Scientist: The target is a heavy-metal-associated domain-containing protein from Chitinophaga, possibly just one domain of it: MKNQIFNVPTMKSAHCQATVTKAIEAVEGAGIQHIGPGTVTVTLASDDLQETVFTAIEKAGYRVHLNEQ

The starting antibody Fv, with its heavy chain (HC) and light chain (LC) each numbered sequentially, is: VH: QVQLQQSGAELARPGASVKLSCKASGYTFTDYFINWVKQRTGQGLEWIGEIYAEEGDTYYNEKFKGKATLTADKSSSTAYMQLSSLTSEDSAVYFCTREEFTDDRPNYNLDYWGQGTLVTVSA VL: QAVVTQESALTTSPGETVTLTCRSSTGAEDMEPLLNWVQEKPDHLFTGLIGGGFKPRPGVPARFSGSLIGDKAALTITGAQTEDEAIYFCALWHLGLLVFGGGTKLTVL

Structure prediction before any mutation:
Amino acid sequence: MKNQIFNVPTMKSAHCQATVTKAIEAVEGAGIQHIGPGTVTVTLASDDLQETVFTAIEKAGYRVHLNEQ
Amino acid sequence: QVQLQQSGAELARPGASVKLSCKASGYTFTDYFINWVKQRTGQGLEWIGEIYAEEGDTYYNEKFKGKATLTADKSSSTAYMQLSSLTSEDSAVYFCTREEFTDDRPNYNLDYWGQGTLVTVSA
Amino acid sequence: QAVVTQESALTTSPGETVTLTCRSSTGAEDMEPLLNWVQEKPDHLFTGLIGGGFKPRPGVPARFSGSLIGDKAALTITGAQTEDEAIYFCALWHLGLLVFGGGTKLTVL
């Protein structure tokens, strides 16, 4: 189980955050730890869910980057 | 009348660095991303990376990490790209382009482009 | 590592309807929100035509439209004009990377 930060720069409004939340919650094994303007932290049951979550957010119409700190 | 005005052509030696500029006008610079694109003669377009001018956040194509460095100066509404350790493979025309940023229903729209900056790297 | 494929060249005549296509190796189902069409005219004159959701940029002539046709994204020019002679690129966001097609050179004779 792993926490992964996704940068979603265009997800600023509460409406955008709700849309992205819905997209992530549809992915089995993924849960939201924290969401705010431009950033969402997702708890992943396994590492291979990272690409699935990434793609789910993109399909919702939001550009996504992995920010490696 | 959105405009992206790019700096003039660069002639450089292998191993040098160059810094290209892209001055924005006609819109609120800090509301948009600036993307950088490479076009080599007879070849297609290659995305280098982007910068969000308000916060300075950068995202790069992995192929250009270490080659390109993107910065922005909010006070002059200017984006910059530095190319380091130049080789002949870096000879190309480089474009900046504005990417639409909206709060609702974001659009990935590269709507306005600069005129391009020719970089020539020769021994 | 998405691959975006376009016709290398197409020829049409003034007044004809022409369709340019863009295929992604990752499939068509996600292209609508993530795909751009860009026009290049001589002397590196680039202009955005169609953005995400197949929305035309303000000021783009109404003859340009974007859609999905089968497994491809399509740029349709209804009633092509001689000034539409240009190179057309599609660009797709996939996994945080903006991937360009090779471009289609449209000749209007």
């Amino acid at each position: 189980m792993k926490n992964q930060i996704f940068n979603v720069p265009t997800m600023k409004s509460a409406h955008c955050q709700a849309t992205v939340t819905k997209a992530i919650e549809a992915v089995e094994g993924a849960g939201i730890q924290h969401i705010g303007p431009g950033t969402v932290t997702v708890t992943l049951a396994s590492d291979d869910l990272q690409e699935t979550v990434f793609t789910a957010i993109e399909k919702a119409g939001y550009r996504v980057h992995l920010n490696e700190q | 009348q959105v405009q992206l005005q790019q700096s003039g052509a660069e002639l450089a030696r292998p191993g040098a660095s160059v810094k290209l500029s892209c001055k924005a006008s006609g819109y609120t610079f800090t509301d948009y991303f600036i993307n950088w694109v490479k076009q080599r003669t007879g070849q297609g377009l290659e995305w280098i990376g982007e910068i969000y001018a308000e916060e300075g956040d950068t995202y790069y194509n992995e192929k250009f990490k270490g080659k390109a460095t993107l910065t922005a100066d909010k006070s002059s509404s200017t984006a910059y790209m530095q190319l380091s350790s130049l080789t002949s493979e870096d000879s190309a025309v480089y474009f900046c382009t504005r990417e639409e940023f909206t709060d609702d229903r974001p659009n990935y729209n590269l709507d306005y482009w600069g005129q391009g900056t020719l970089v020539t790297v020769s021994a | 590592q998405a691959v975006v494929t376009q016709e290398s060249a197409l020829t049409t005549s003034p007044g004809e309807t022409v369709t340019l296509t863009c295929r992604s190796s990752t499939g068509a189902e996600d292209m609508e929100p993530l795909l751009n069409w860009v026009q290049e005219k001589p002397d590196h004159l680039f202009t955005g035509l169609i953005g995400g959701g197949f929305k035309p940029r303000p000021g783009v002539p109404a003859r340009f439209s974007g859609s999905l046709i089968g497994d491809k994204a399509a740029l349709t020019i209804t009633g092509a004009q001689t000034e539409d002679e240009a190179i057309y690129f599609c660009a797709l966001w996939h996994l945080g990377l903006l991937v360009f097609g090779g471009g289609t050179k449209l000749t209007v004779l």

Colleague: Every structure and binding outcome here is a prediction from computer modelling, not a measurement.

Scientist: Is there any binding benefit from HC P106Y?

Colleague: No predicted benefit, and no real harm. The proline in CDR-H3 rests against target T10 and Y62, whereas tyrosine finds no lasting contact. HC Y52 also loses its hydrogen bond to target K12. The contacts don't explain why these losses cost so little.

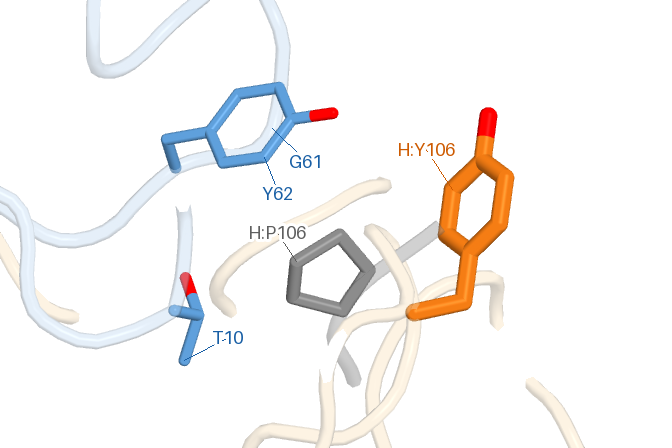
HC P106Y near target T10, G61 and Y62, with the old side chain gray, the new one orange and target residues blue. Throughout, dashed lines are the polar contacts of just the one model drawn; the discussion ignores those that don't recur across predictions.

Scientist: Is binding preserved, improved or reduced by HC Y52F together with LC G96R?

Colleague: Reduced, in the prediction, and the complex can't be placed reliably. Phenylalanine lacks the hydroxyl that HC Y52, in CDR-H2, offers target K12. Arginine adds bulk in CDR-L3, where glycine just grazes target F54, E58, V64 and H65. Either change could be responsible.

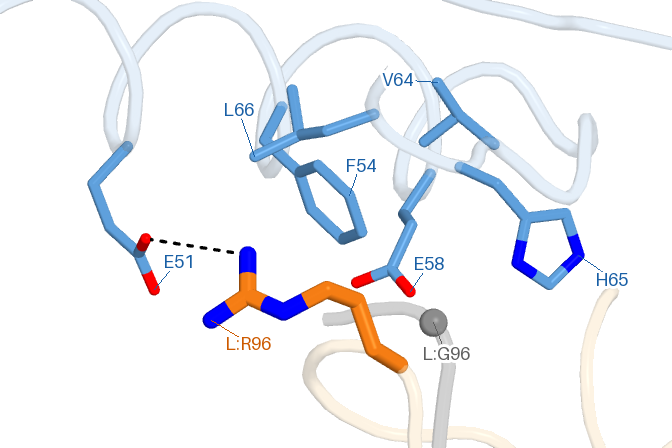
LC G96R with target E51, F54, E58, V64, H65 and L66.

Scientist: How does HC D103W alter recognition of the target?

Colleague: Predicted recognition worsens, with no dependable binding arrangement. The aspartate in CDR-H3 only brushes target C16. Tryptophan may be too large for that spot, though that is an inference.

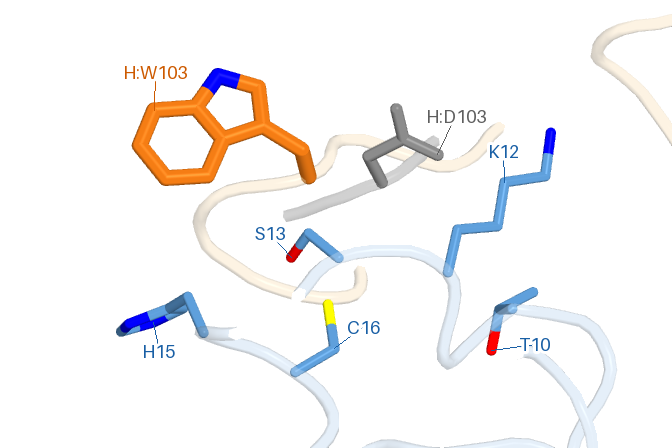
HC D103W with target T10, K12, S13, H15 and C16.

Scientist: Does HC Y52R bring any benefit?

Colleague: Neither benefit nor harm is predicted. Arginine gives up the hydrogen bond to target K12 and makes one to the backbone of target P9. It also lies along K12, bringing positive charges together, so the gains and costs may cancel.

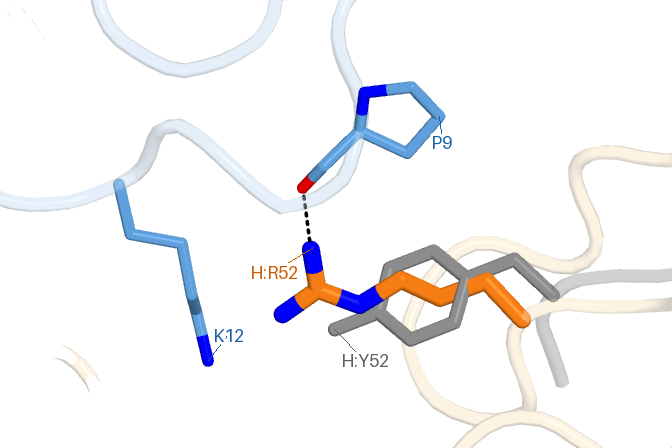
HC Y52R beside target P9 and K12.

Scientist: Is binding preserved, improved or reduced after HC T58A?

Colleague: Improved, by prediction, and this becomes the baseline. Neither residue at this CDR-H2 position holds a contact with the target, so the effect seems indirect. HC F33 gains contact with target R63, HC Y52 with target P9, and HC Y108 hydrogen-bonds to the backbone of target E58. Contacts from HC Y59 to target N7 and HC F101 to target K12 drop away.

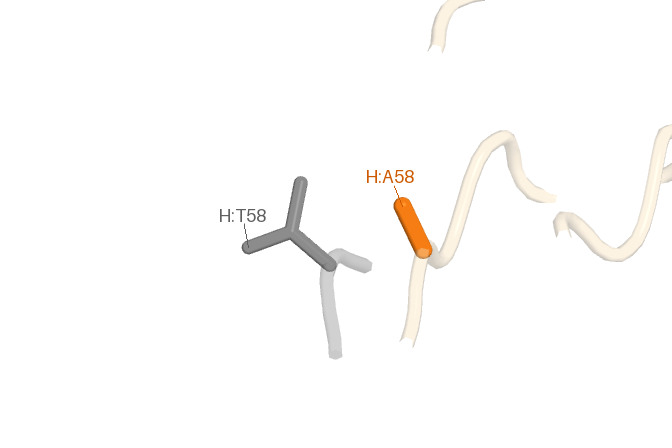
HC T58A, with no target residue close enough to draw.

Scientist: What does HC D103G do to recognition?

Colleague: Predicted recognition is essentially unchanged, so the baseline stays. Aspartate skims target S13, C16 and Y62, while glycine hydrogen-bonds to Y62 through its own backbone. Considering the tryptophan result too, this position seems to tolerate losing its side chain better than gaining a large one.

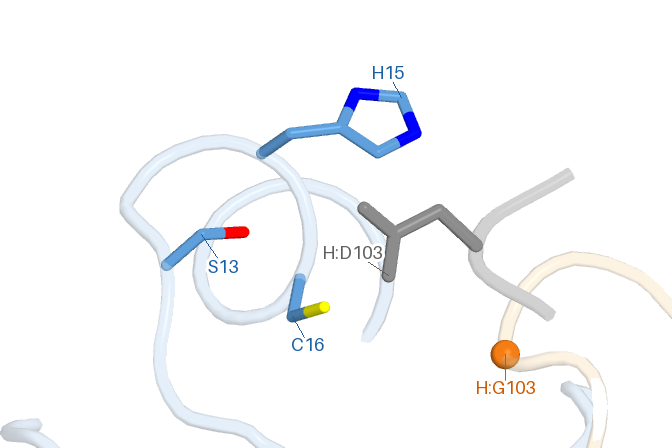
HC D103G near target S13, H15 and C16.

Scientist: Any gain from LC P33G?

Colleague: None. It's a predicted liability. This CDR-L1 proline sits against target K59, and glycine loses that contact. It may also loosen a loop that proline holds stiff. HC Y59 picks up target P9, apparently without compensating.

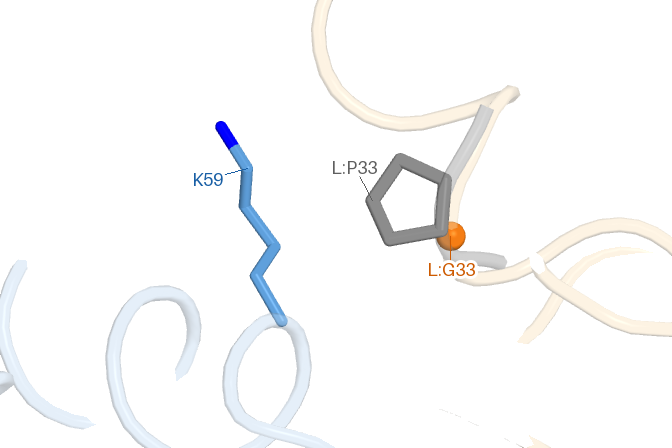
LC P33G beside target K59.

Scientist: Does LC L95H preserve, improve or reduce binding?

Colleague: It reduces predicted binding. The CDR-L3 leucine nestles against E51 and F54 on a target helix, and its backbone bonds to target E58. Histidine keeps all that and adds hydrogen bonds to both glutamates. However, HC Y108 loses its bonds to the backbone of target E58 and Y62, and LC D30 comes close to the similarly charged E58. The local gains may be outweighed by disturbance elsewhere.

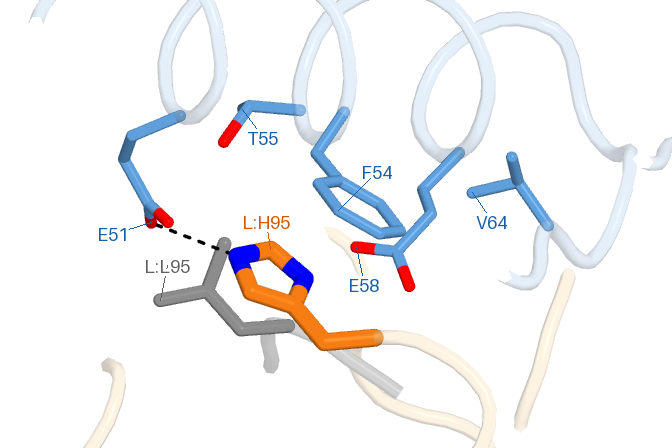
LC L95H with target E51, F54, T55, E58 and V64.

Scientist: How do HC Y59K and LC G96K together affect recognition?

Colleague: Predicted recognition worsens sharply, and no trustworthy complex emerges. In the baseline, the CDR-H2 tyrosine leans on target H65, and the glycine's backbone hydrogen-bonds to target E58. One lysine removes an aromatic surface and the other may crowd a close approach, but their effects can't be separated.

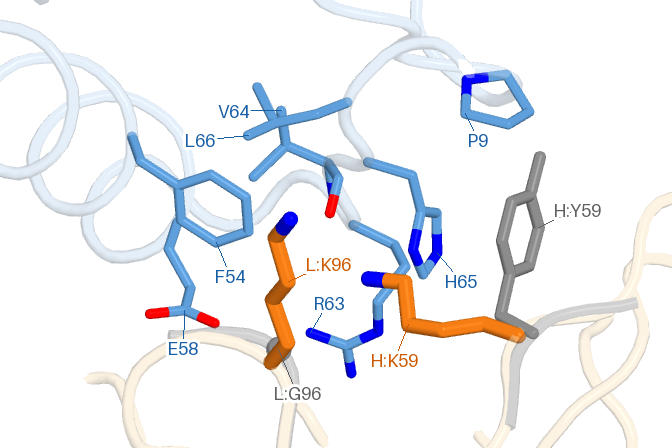
HC Y59K and LC G96K laid onto the baseline's pose, with target P9, F54, E58, R63, V64, H65 and L66.

Scientist: Is there any benefit from HC E50R?

Colleague: None. It's a severe predicted liability, leaving the binding arrangement uncertain. This CDR-H2 glutamate forms a salt bridge with target R63. Arginine would face that positive charge with another, probably replacing attraction with repulsion.

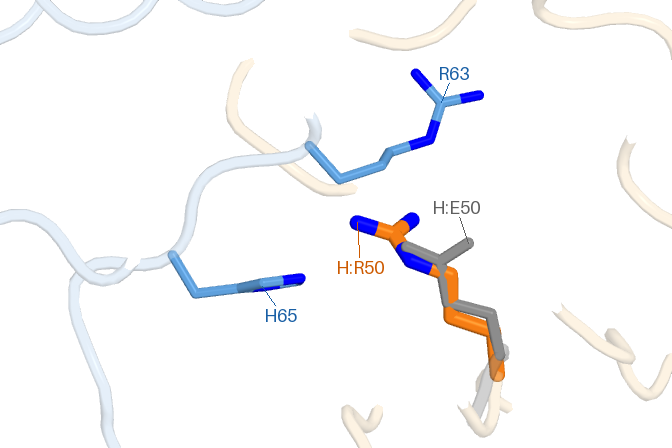
HC E50R beside target R63 and H65.

Scientist: Is binding preserved, improved or reduced with HC Y59F and LC L95Y?

Colleague: Reduced, according to the model. Phenylalanine still touches target H65 and adds target P9, while tyrosine keeps leucine's contacts with target E51, F54 and E58. New hydrogen bonds even appear, from HC D103 to target S13 and HC Y108 to the backbone of target G61. The contacts don't explain the drop, and neither change can be singled out.

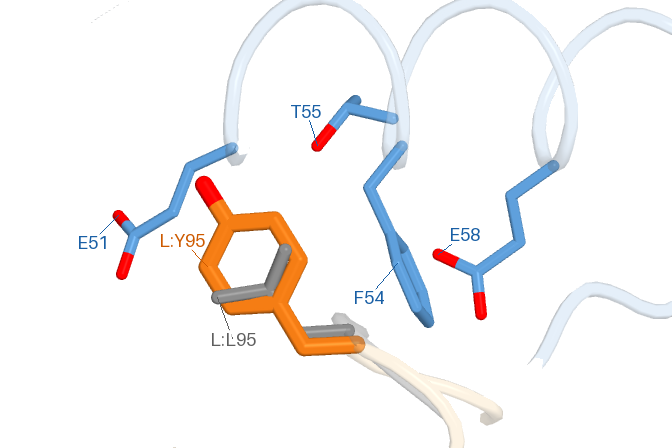
LC L95Y with target E51, F54, T55 and E58.

Scientist: How does LC P56R alter recognition?

Colleague: It's predicted to stay much the same. Neither proline nor arginine at this CDR-L2 position engages the target, so the new charge has no evident partner. HC Y59 gains contact with target P9, but the baseline stays.

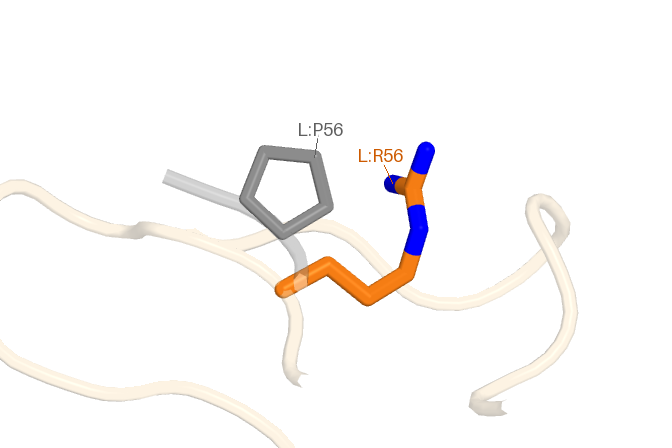
LC P56R, with no target residue within drawing range.

Scientist: Does LC G96D help binding?

Colleague: No, it's a major predicted liability, and the model can't settle on a complex. Aspartate puts a negative side chain where glycine's backbone bonds to target E58, which is also negative. The variants with arginine or lysine here also fare badly, albeit with accompanying changes, so limited space or a need for glycine's backbone flexibility fits better than charge alone.

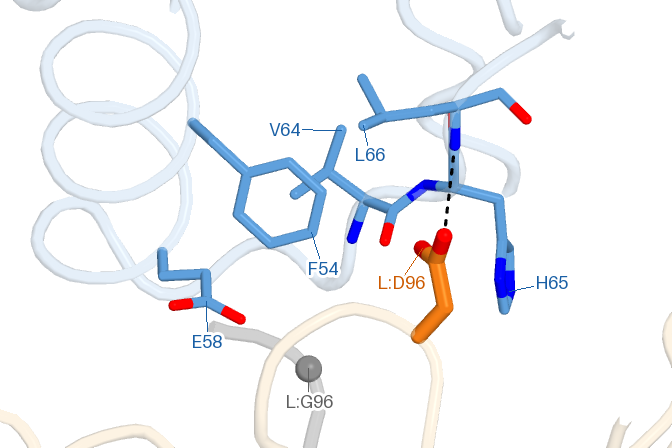
LC G96D with target F54, E58, V64, H65 and L66.

Scientist: Do LC L95I and LC G96P together preserve, improve or reduce binding?

Colleague: They greatly reduce predicted binding, with no reliable placement on the target. Both original residues hydrogen-bond to target E58 through their backbones. Proline has no amide hydrogen to donate and restricts the turn, while isoleucine branches nearer the backbone than leucine and may fit target F54 differently. Proline is a plausible suspect, but this variant doesn't isolate it.

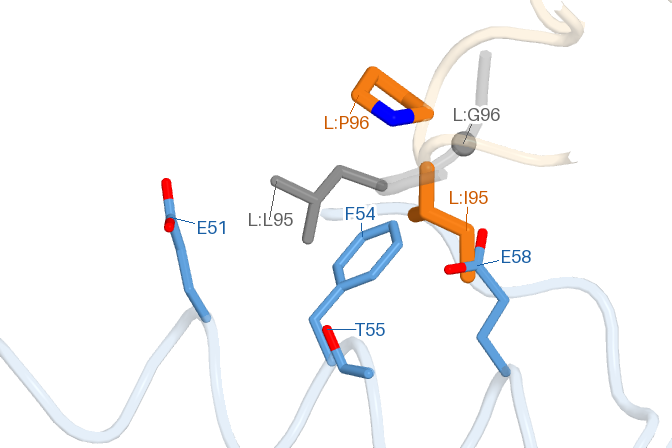
LC L95I and LC G96P laid onto the baseline's pose, with target E51, F54, T55 and E58.

Scientist: What happens to recognition with HC A53P?

Colleague: Predicted recognition improves, and the change joins HC T58A in the baseline. Neither alanine nor proline maintains contact with the target, so contacts offer no explanation. Proline may steady CDR-H2 right beside HC Y52.

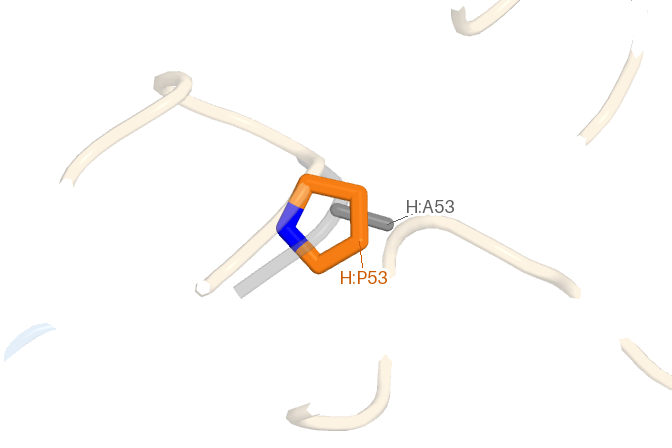
HC A53P, with no target residue near enough to show.

Scientist: Any benefit from HC F33I?

Colleague: Yes, a predicted benefit, and it carries forward. The CDR-H1 phenylalanine presses against target P9, T10 and R63, whereas isoleucine only grazes T10 and R63. HC E50 now lies against R63, although HC E99 loses its close packing there, as do HC Y108 with target E58 and LC L34 with target K59. The smaller side chain may let R63 settle more comfortably, but the contacts alone don't establish that.

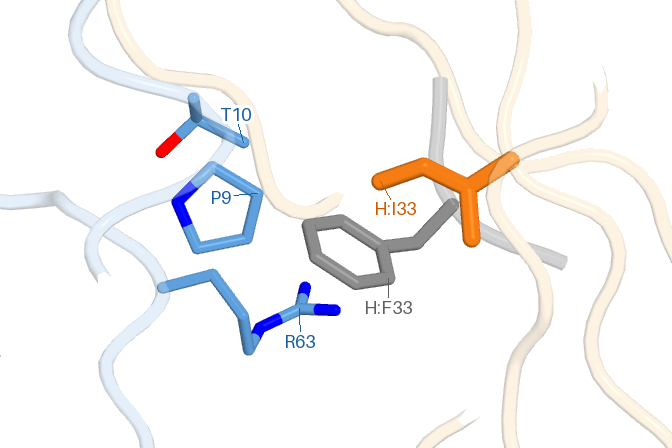
HC F33I with target P9, T10 and R63.

Scientist: Is binding preserved, improved or reduced by HC F101S with HC P106L?

Colleague: Improved, in the prediction, and both CDR-H3 changes enter the baseline. Serine gives up phenylalanine's contacts with target T10 and K12. Leucine keeps proline's contacts with target G61 and Y62, reaches R63 and makes a backbone-to-backbone hydrogen bond with G61. HC Y52 gains a hydrogen bond to target H65, and HC Y108 shifts its packing from target R63 to E58.

Scientist: Can the leucine take the credit?

Colleague: Not by itself, since the changes come together. Unlike proline, it has a backbone amide hydrogen to offer, but so does tyrosine, which brings no predicted gain there in the starting design.

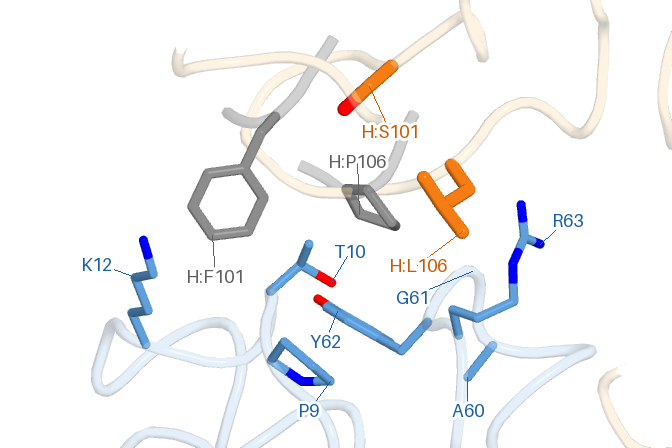
HC P106L and HC F101S with target P9, T10, K12, A60, G61, Y62 and R63.

Scientist: How does HC E55D alter recognition?

Colleague: Predicted recognition is about the same, so the baseline keeps glutamate. Both acids at this CDR-H2 position form a salt bridge with target K12, whose flexible side chain can probably accommodate the shorter reach.

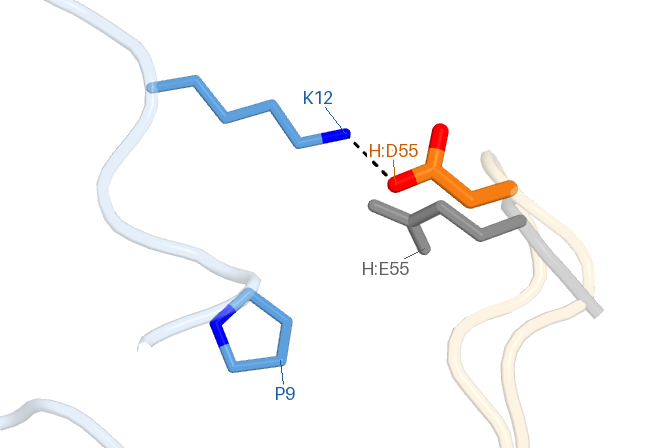
HC E55D near target P9 and K12.

Scientist: Which design is best overall?

Colleague: The one carrying HC F33I, A53P, T58A, F101S and P106L, with the LC unchanged. Its predicted binding is far better than the starting design's, and its interface is modelled with confidence.

Its sequence is: VH: QVQLQQSGAELARPGASVKLSCKASGYTFTDYIINWVKQRTGQGLEWIGEIYPEEGDAYYNEKFKGKATLTADKSSSTAYMQLSSLTSEDSAVYFCTREESTDDRLNYNLDYWGQGTLVTVSA VL: QAVVTQESALTTSPGETVTLTCRSSTGAEDMEPLLNWVQEKPDHLFTGLIGGGFKPRPGVPARFSGSLIGDKAALTITGAQTEDEAIYFCALWHLGLLVFGGGTKLTVL

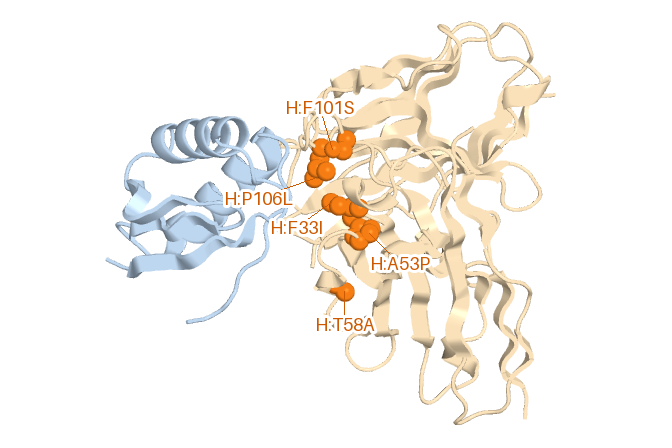
The whole final complex, with the target pale blue, the binder pale orange and side chains that differ from the start as orange spheres.

Scientist: So what does this target want from a binder?

Colleague: The predictions favor acids facing its basic residues: HC E50 and E99 at target R63, either acid at HC 55 for target K12, and LC D30 at target K59. HC Y52 covers target P9 and T10, and joins HC Y59 at target H65. HC R105, L106 and Y108 meet the target's stretch from E58 to R63 with hydrogen bonds to its backbone and close packing, while LC W93 lies against R63.

Along the target helix, they favor leucine at LC 95 against E51 and F54, glycine at LC 96 bonding to E58, and LC P33 and L34 against K59. They also prefer isoleucine to phenylalanine at HC 33, and proline at HC 53 and alanine at HC 58, which seem to act indirectly.

They argue against a positive charge at HC 50, tryptophan at HC 103, glycine at LC 33 and replacing LC G96. Extra hydrogen bonds, like those from histidine at LC 95, don't guarantee better predicted binding.